Scientist: The target is acyl carrier protein, with this sequence: MDIFEKVKQIIVDQLGVDEEEVTMETSFEDLNADSLDIVELIMALEEEFELEIPDEDAEKITTVADAVEYIKNRV

The starting antibody Fv, numbered sequentially along each chain, is: VH: EVQLVESGGGLVQPGGSLRLSCAASGFTGRYFLDTWVRQAPGKGLEWVSYILSLFSLKYYADSVKGRFTISRDNSKNTLYLQMNSLRAEDTAVYYCARWEFTRSKKRRMVWGQGTLVTVSS VL: DIQMTQSPSSLSASVGDRVTITCQASQDNIKRLNWYQQKPGKAPKLLIYDISNLQTGVPSRFSGSGSGTDFTFTISSLQPEDIATYYCQQISNNIITFGQGTKVEIK

This is the structural model for those sequences.
Amino acid sequence: MDIFEKVKQIIVDQLGVDEEEVTMETSFEDLNADSLDIVELIMALEEEFELEIPDEDAEKITTVADAVEYIKNRV
Amino acid sequence: EVQLVESGGGLVQPGGSLRLSCAASGFTGRYFLDTWVRQAPGKGLEWVSYILSLFSLKYYADSVKGRFTISRDNSKNTLYLQMNSLRAEDTAVYYCARWEFTRSKKRRMVWGQGTLVTVSS
Amino acid sequence: DIQMTQSPSSLSASVGDRVTITCQASQDNIKRLNWYQQKPGKAPKLLIYDISNLQTGVPSRFSGSGSGTDFTFTISSLQPEDIATYYCQQISNNIITFGQGTKVEIK
């Protein structure tokens, strides 16, 4: 399963949204994620990809593409 | 063994100021929500404020906006509540609590013992 | 702000009775609803988180359910140590709101 598909599945599971709502261009704001949702998403990404995401990097992750590109550069 | 300990409560006149502290020990997680909850004598629980560890985001109940400031000193593992322009209705036991976010979506919540703030002439 | 209306305000029941407390939100789509127990002179203790999840170390006689605006907390068989005040709590739009509390006593 490629990185986008893994990230999409995490977002679907964490936010309870439909798969069709999640594209590379989708922002977490578009999905009505609140601050607690963002914490849980960052933790889920860290767990899935065995990464540690510093706060300064997490702050820049606002779209699905941001998350995918961050992970691609570090796996 | 995780622990939260409040201090700084006391008697203060209306219009005065007071700073509460909540010292944390034994915690290892990076993701948590630190909150202040108060309870007036004989009354229920009322949320005051929280600070989220991610980005240090701060949120306040409407009743305290503009008067109270939440902050945290990470080097001392201590949460603060600066209370200004105090009113009689701010009289309460103030609790700090930490809601830890853990992997696998499990939760852990820890409360301090509370510190009494009395606002009276 | 979301208001949480909890009922009843107090109740008296016998050991072994089923106890039910309800909590109603003023807005729909509550997904983070928690239940706390507070004994006199003590800090609150989390029992149920996110509607129905039992906190580690909490007896299985405690349960939670509900959706939308209507939430229920149940003690399946009341025990003497369950004398306490119980609070529901929601977290939505970065705001925390508690219900007014329900005082539970033994007859």

Colleague: All structures and binding effects here come from computer prediction, not from laboratory tests.

Scientist: Take heavy-chain R30Y with F101V. Does that design bind more poorly than the start, or not?

Colleague: It does, in the prediction. In CDR-H1, Arg30 forms a salt bridge with target Glu46 and a hydrogen bond to the target's Ile53 backbone. Tyrosine hydrogen-bonds to Glu46 but loses both the charge pairing and the backbone bond. In CDR-H3, Phe101 covers target Leu36, Val39, Glu40 and Met43, while valine reaches only Met43. Either loss could matter, so we keep the start.

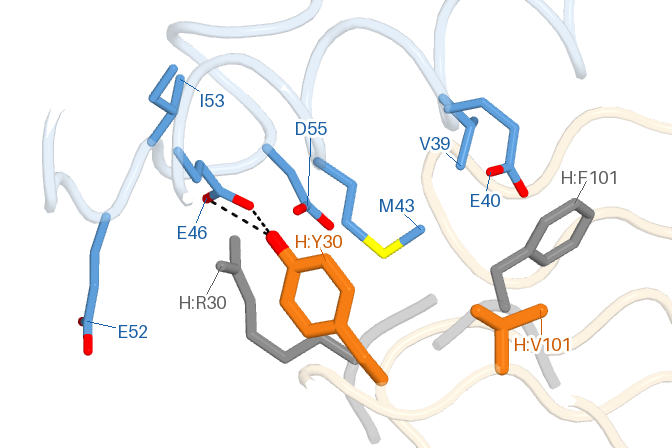
Heavy-chain R30Y and F101V near target Val39, Met43, Glu46 and Ile53, with old side chains gray, new ones orange and target residues blue. Here and below, any dashes link polar atoms that lie close in one sampled model; the text counts only contacts that most of the models share.

Scientist: Would heavy-chain R30K be worth keeping?

Colleague: Yes, predicted binding improves, and this becomes the working design. Lysine preserves the positive charge, the salt bridge to target Glu46 and the bond to the target's Ile53 backbone. The contacts are the same, so they don't explain the gain.

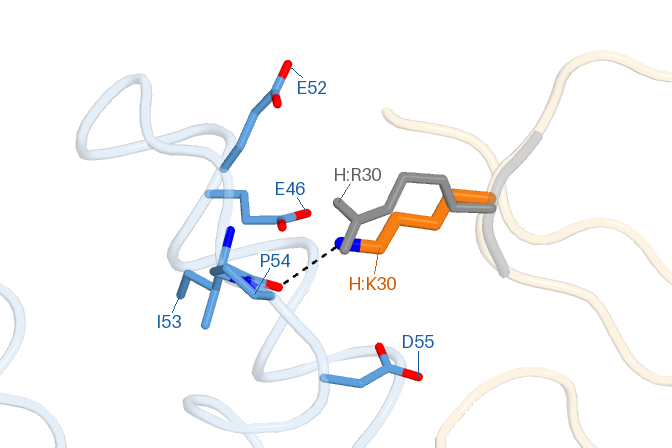
Heavy-chain R30K beside target Glu46 and Ile53.

Scientist: What is the expected outcome of heavy-chain Y31V with F101I?

Colleague: Probably much weaker binding. Tyr31 in CDR-H1 lies against target Val39, Met43 and Glu46 and hydrogen-bonds to that glutamate, whereas valine only grazes Val39. Ile101 retains the hydrophobic partners but loses target Glu40, and heavy-chain Lys30 loses both its polar contacts. I infer that smaller branched side chains cover this helical surface less well than the two rings.

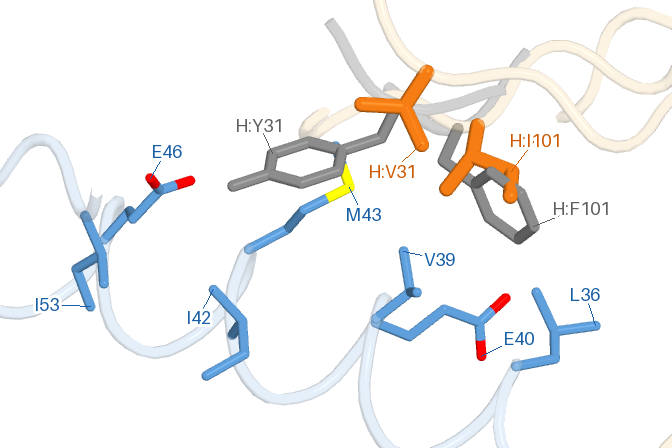
Heavy-chain Y31V and F101I over target Leu36, Val39, Glu40, Met43 and Glu46.

Scientist: Does heavy-chain L33M with light-chain I91N give better affinity than the working design?

Colleague: Yes, better predicted affinity, so both swaps carry forward. In CDR-H1, methionine rests against target Leu36 as leucine does. In CDR-L3, asparagine largely gives up isoleucine's contact with that residue. Meanwhile, light-chain Lys31 and the backbone of light-chain Asn93 gain contacts with Asp34, in a target loop. A flexible methionine and a polar neighbor may let the loops settle better, but neither swap can be credited alone.

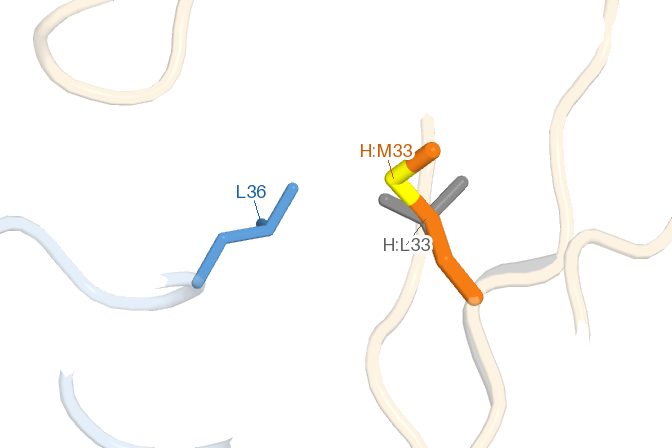
Heavy-chain L33M beside target Leu36.

Scientist: Is heavy-chain S104G bad news or good news for binding?

Colleague: Neither, according to the model. Serine and glycine at this CDR-H3 position both just brush target Glu47, so there is little to lose. Ser104 stays.

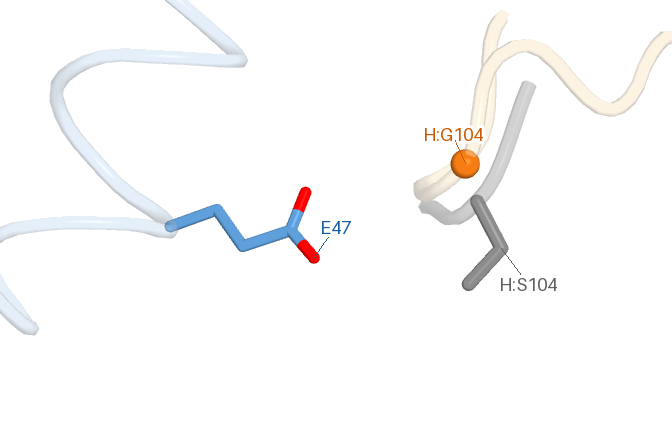
Heavy-chain S104G near target Glu47.

Scientist: With heavy-chain T102L and R107K, does the antibody bind more poorly, or not?

Colleague: No, it is predicted to bind more strongly, and both CDR-H3 swaps join the working design. Lys107 maintains arginine's salt bridge to target Glu40, and Leu102, like threonine, hardly reaches target Met43. Nearby, heavy-chain Ser104 now hydrogen-bonds to target Glu47 through both backbone and side chain, so the loop may sit better. That would have to outweigh some lost CDR-H2 contacts and the approach of light-chain Asp50 to the similarly charged Glu40.

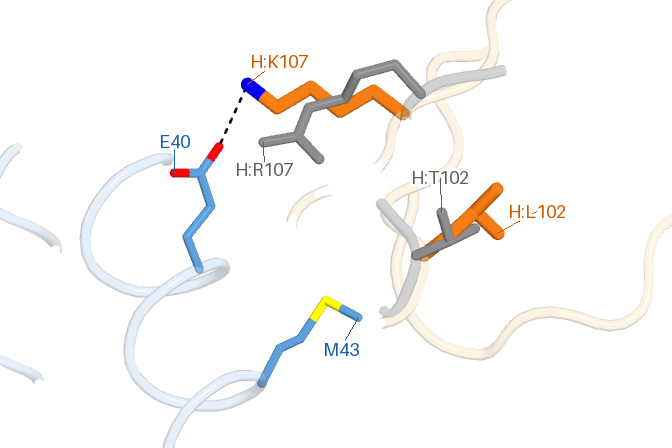
Heavy-chain T102L and R107K near target Met43 and Glu40.

Scientist: Would heavy-chain M33I with S53V be worth adopting?

Colleague: No, predicted binding declines. Isoleucine still meets target Leu36. In CDR-H2, serine's faint contact with target Asp55 disappears with valine, and heavy-chain Phe55 loses that aspartate too, though other contacts form. Both new side chains branch close to the backbone and might constrain the loops, but the contacts give no clear cause.

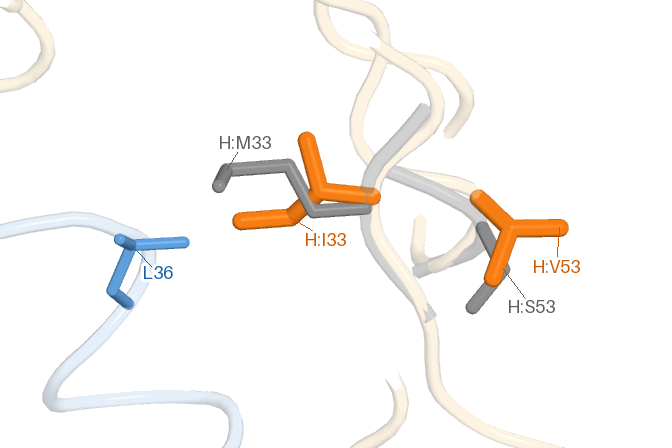
Heavy-chain M33I and S53V, with target Leu36.

Scientist: What should we expect from heavy-chain F101E with light-chain N94H?

Colleague: Probably diminished binding. Glu101 gives up the ring's packing against target Leu36 and Val39 and puts a negative charge beside target Glu40. In CDR-L3, histidine keeps asparagine's hydrogen bonds to target Ser35 and adds packing there and on Asp34. The glutamate is the likelier culprit, since it suits neither the greasy patch nor its acidic edge.

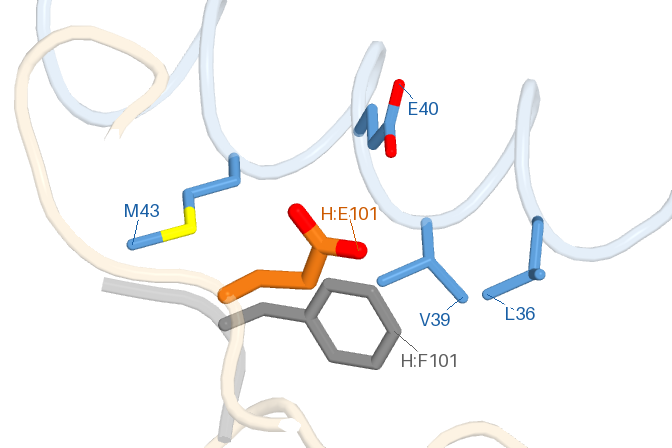
Heavy-chain F101E facing target Leu36, Val39, Glu40 and Met43.

Scientist: Do heavy-chain L52I and F55T together improve affinity?

Colleague: No, the modelled affinity is poorer. Both sit in CDR-H2. Leu52 contacts target Ser35 and Leu36, while isoleucine holds only Leu36. Phe55 spreads over target Asp55, Ala58 and Glu59, while threonine just skims Glu59. The lost coverage seems to outweigh the gains elsewhere, including a salt bridge from heavy-chain Lys30 to target Asp55.

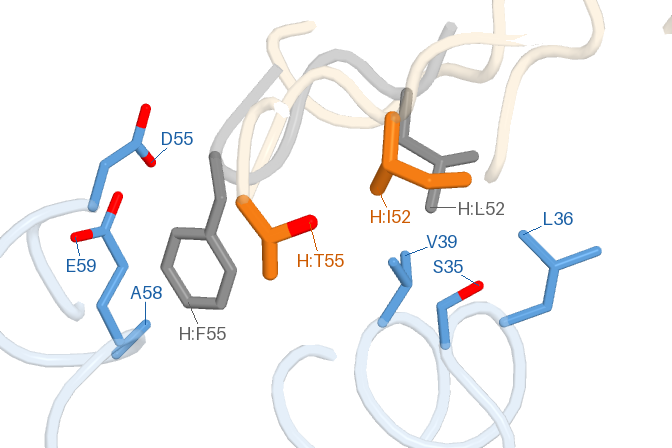
Heavy-chain L52I and F55T near target Ser35, Leu36, Asp55, Ala58 and Glu59.

Scientist: What kind of news is heavy-chain Y50W with L54F?

Colleague: Bad news, as predicted binding falls. Tyr50 in CDR-H2 sits against target Leu36, but the larger tryptophan makes only glancing contact there. Phenylalanine at 54 leaves leucine's partner, target Val39, for target Asp55 and Ala58. The extra bulk appears to redirect these side chains away from the hydrophobic patch.

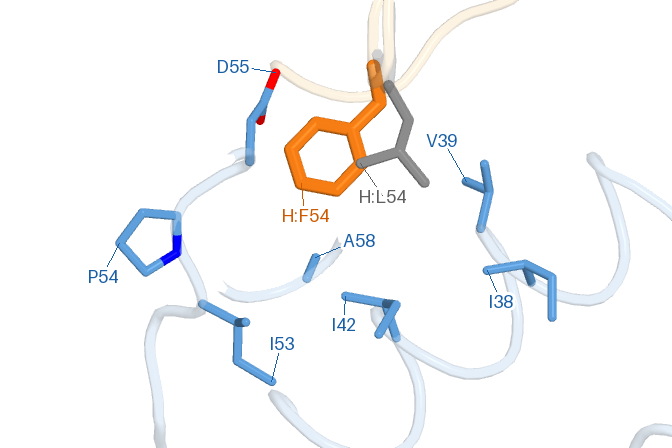
Heavy-chain L54F among target Val39, Asp55 and Ala58.

Scientist: Is binding any poorer with heavy-chain F55L and R103S?

Colleague: No, predicted binding is comparable, so the working design stands. Leu55 loses target Ala58 but still lies against target Asp55 and Glu59, adding a backbone hydrogen bond to the aspartate. In CDR-H3, serine forfeits Arg103's salt bridge with target Glu47, while heavy-chain Lys105 finds one with target Asp13. The gains and losses may balance.

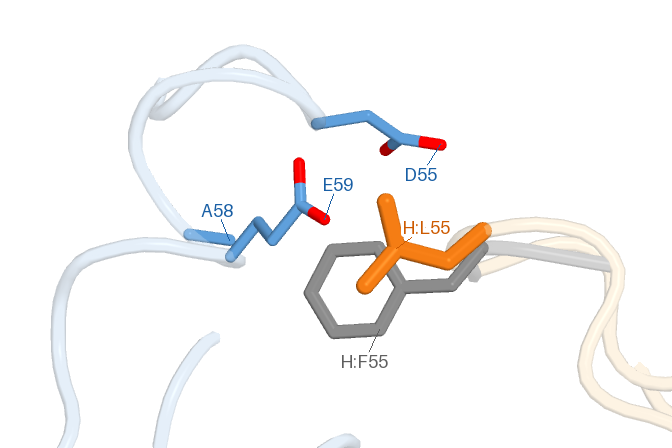
Heavy-chain F55L against target Asp55, Ala58 and Glu59.

Scientist: Would we want to keep heavy-chain Y31F with Y59D?

Colleague: No, computed binding declines. Phe31 still covers target Val39, Ile42 and Met43, but without the hydroxyl it loses target Glu46. In CDR-H2, Tyr59 leans on target Ser35, whereas aspartate makes no lasting contact and adds negative charge against an acidic protein. Either change could be responsible.

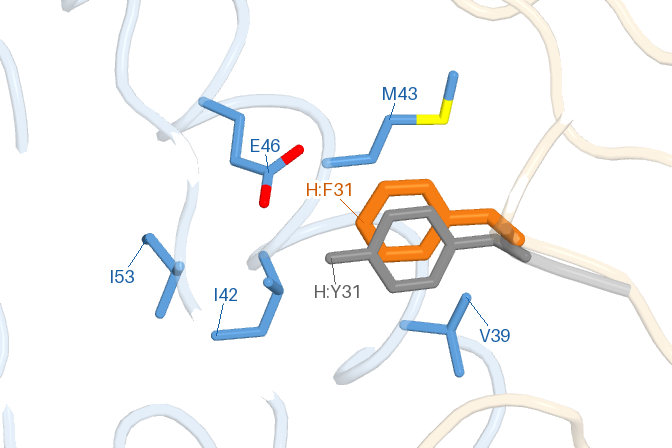
Heavy-chain Y31F near target Val39, Ile42, Met43 and Glu46.

Scientist: What is the expected result of heavy-chain L52Y with light-chain N91I?

Colleague: Probably far weaker binding. Tyr52 keeps leucine's partners and adds target Val39 and a hydrogen bond to the target's Leu36 backbone. The restored Ile91 presses on Leu36, which asparagine only brushes. However, heavy-chain Met33 and Tyr50 both lose that leucine. I suspect crowding: side chains that gain contacts can displace their neighbors.

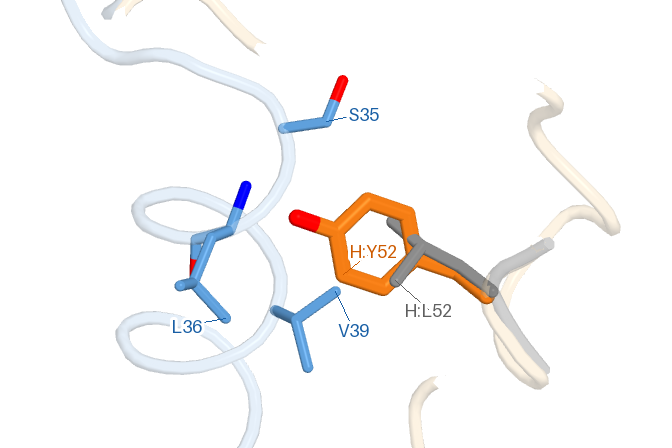
Heavy-chain L52Y beside target Ser35, Leu36 and Val39.

Scientist: Does heavy-chain S104K raise affinity?

Colleague: No, predicted affinity is about equal. Lysine loses serine's side-chain hydrogen bond to target Glu47 and forms no salt bridge, but the backbone bond survives. As with glycine earlier, the side chain seems to matter little. We keep serine.

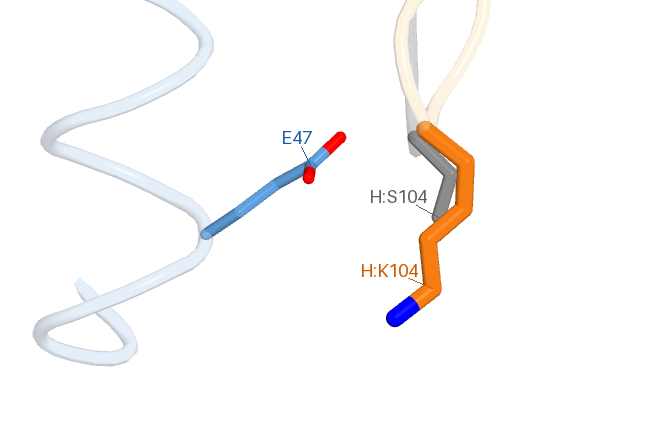
Heavy-chain S104K beside target Glu47.

Scientist: Is heavy-chain R103S on its own good or bad for binding?

Colleague: Neither, in the prediction. Serine gives up arginine's packing and salt bridge with target Glu47, and heavy-chain Lys30 loses its salt bridge with target Glu46. These charge pairs may be worth little individually, perhaps because water competes for them. The result also suggests that F55L was roughly neutral when paired with this swap.

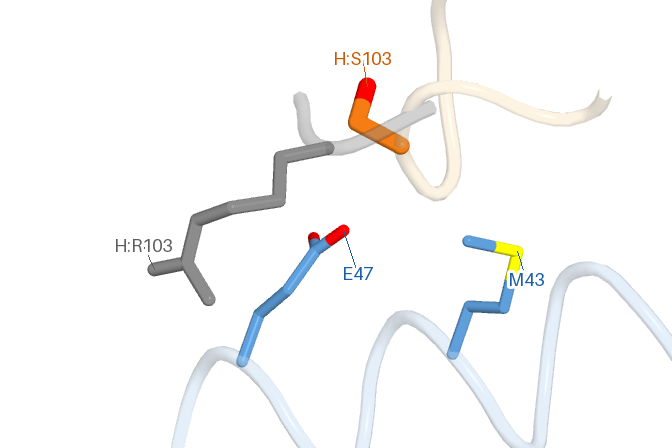
Heavy-chain R103S near target Met43 and Glu47.

Scientist: Does the design with heavy-chain R103T and S104N bind more poorly, or not?

Colleague: No, modelled binding is comparable, and neither swap is adopted. Threonine drops the salt bridge and only skims target Met43 and Glu47. Asparagine loses serine's side-chain bond to Glu47 but keeps the backbone one. This stretch of CDR-H3 again looks tolerant.

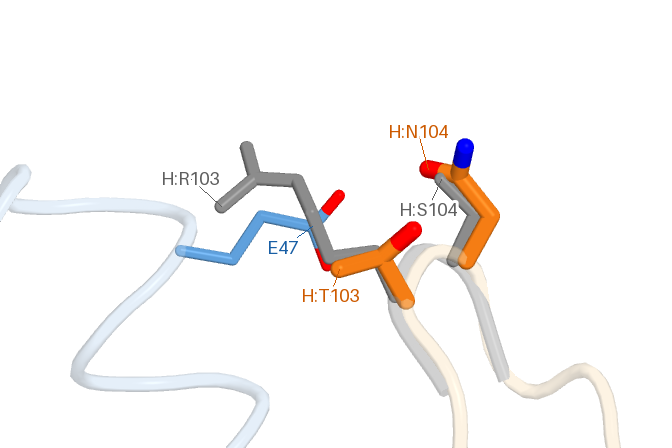
Heavy-chain R103T and S104N near target Glu47.

Scientist: Which design is best overall?

Colleague: The one with heavy-chain R30K, L33M, T102L and R107K, plus light-chain I91N. It is predicted to bind far better than the start, and its interface is modelled with confidence.

Its sequence is: VH: EVQLVESGGGLVQPGGSLRLSCAASGFTGKYFMDTWVRQAPGKGLEWVSYILSLFSLKYYADSVKGRFTISRDNSKNTLYLQMNSLRAEDTAVYYCARWEFLRSKKKRMVWGQGTLVTVSS VL: DIQMTQSPSSLSASVGDRVTITCQASQDNIKRLNWYQQKPGKAPKLLIYDISNLQTGVPSRFSGSGSGTDFTFTISSLQPEDIATYYCQQNSNNIITFGQGTKVEIK

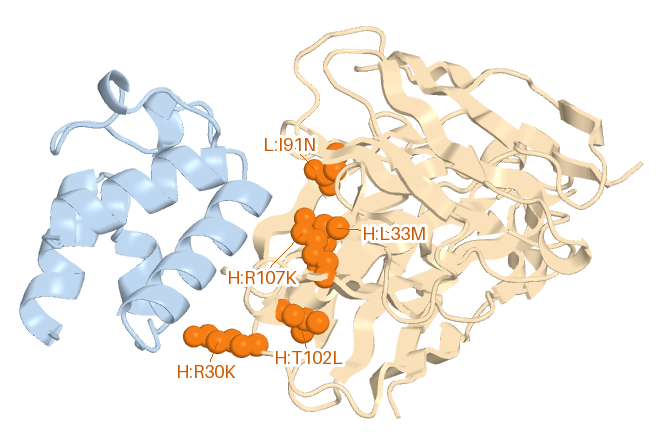
The whole final complex, with the target pale blue, the binder pale orange and side chains that differ from the start as orange spheres.

Scientist: So what does this target want from a binder?

Colleague: The predictions favor close coverage of its helical patch at Leu36, Val39, Ile42 and Met43. Heavy-chain Tyr31 and Phe101 supply broad rings, with the tyrosine also bonding to target Glu46. Heavy-chain Met33, Tyr50 and Leu52 gather around target Leu36, with the small polar light-chain Asn91 alongside. Heavy-chain Leu54 meets target Val39, and heavy-chain position 55 appears to suit a sizeable hydrophobe, phenylalanine or leucine.

Around that patch, they favor positive and polar partners. Heavy-chain Lys30 and Lys107 pair with target Glu46 and Glu40, light-chain Lys31 and Arg32 meet target Asp34 and Asp37, and light-chain Asn93 and Asn94 hydrogen-bond to target Asp34 and Ser35. Heavy-chain positions 103 and 104 accept varied side chains.

Most of the cautions are inferred from paired swaps, but the predictions argue against shrinking the central rings, crowding target Leu36 with larger side chains, and placing acidic residues against this already acidic surface.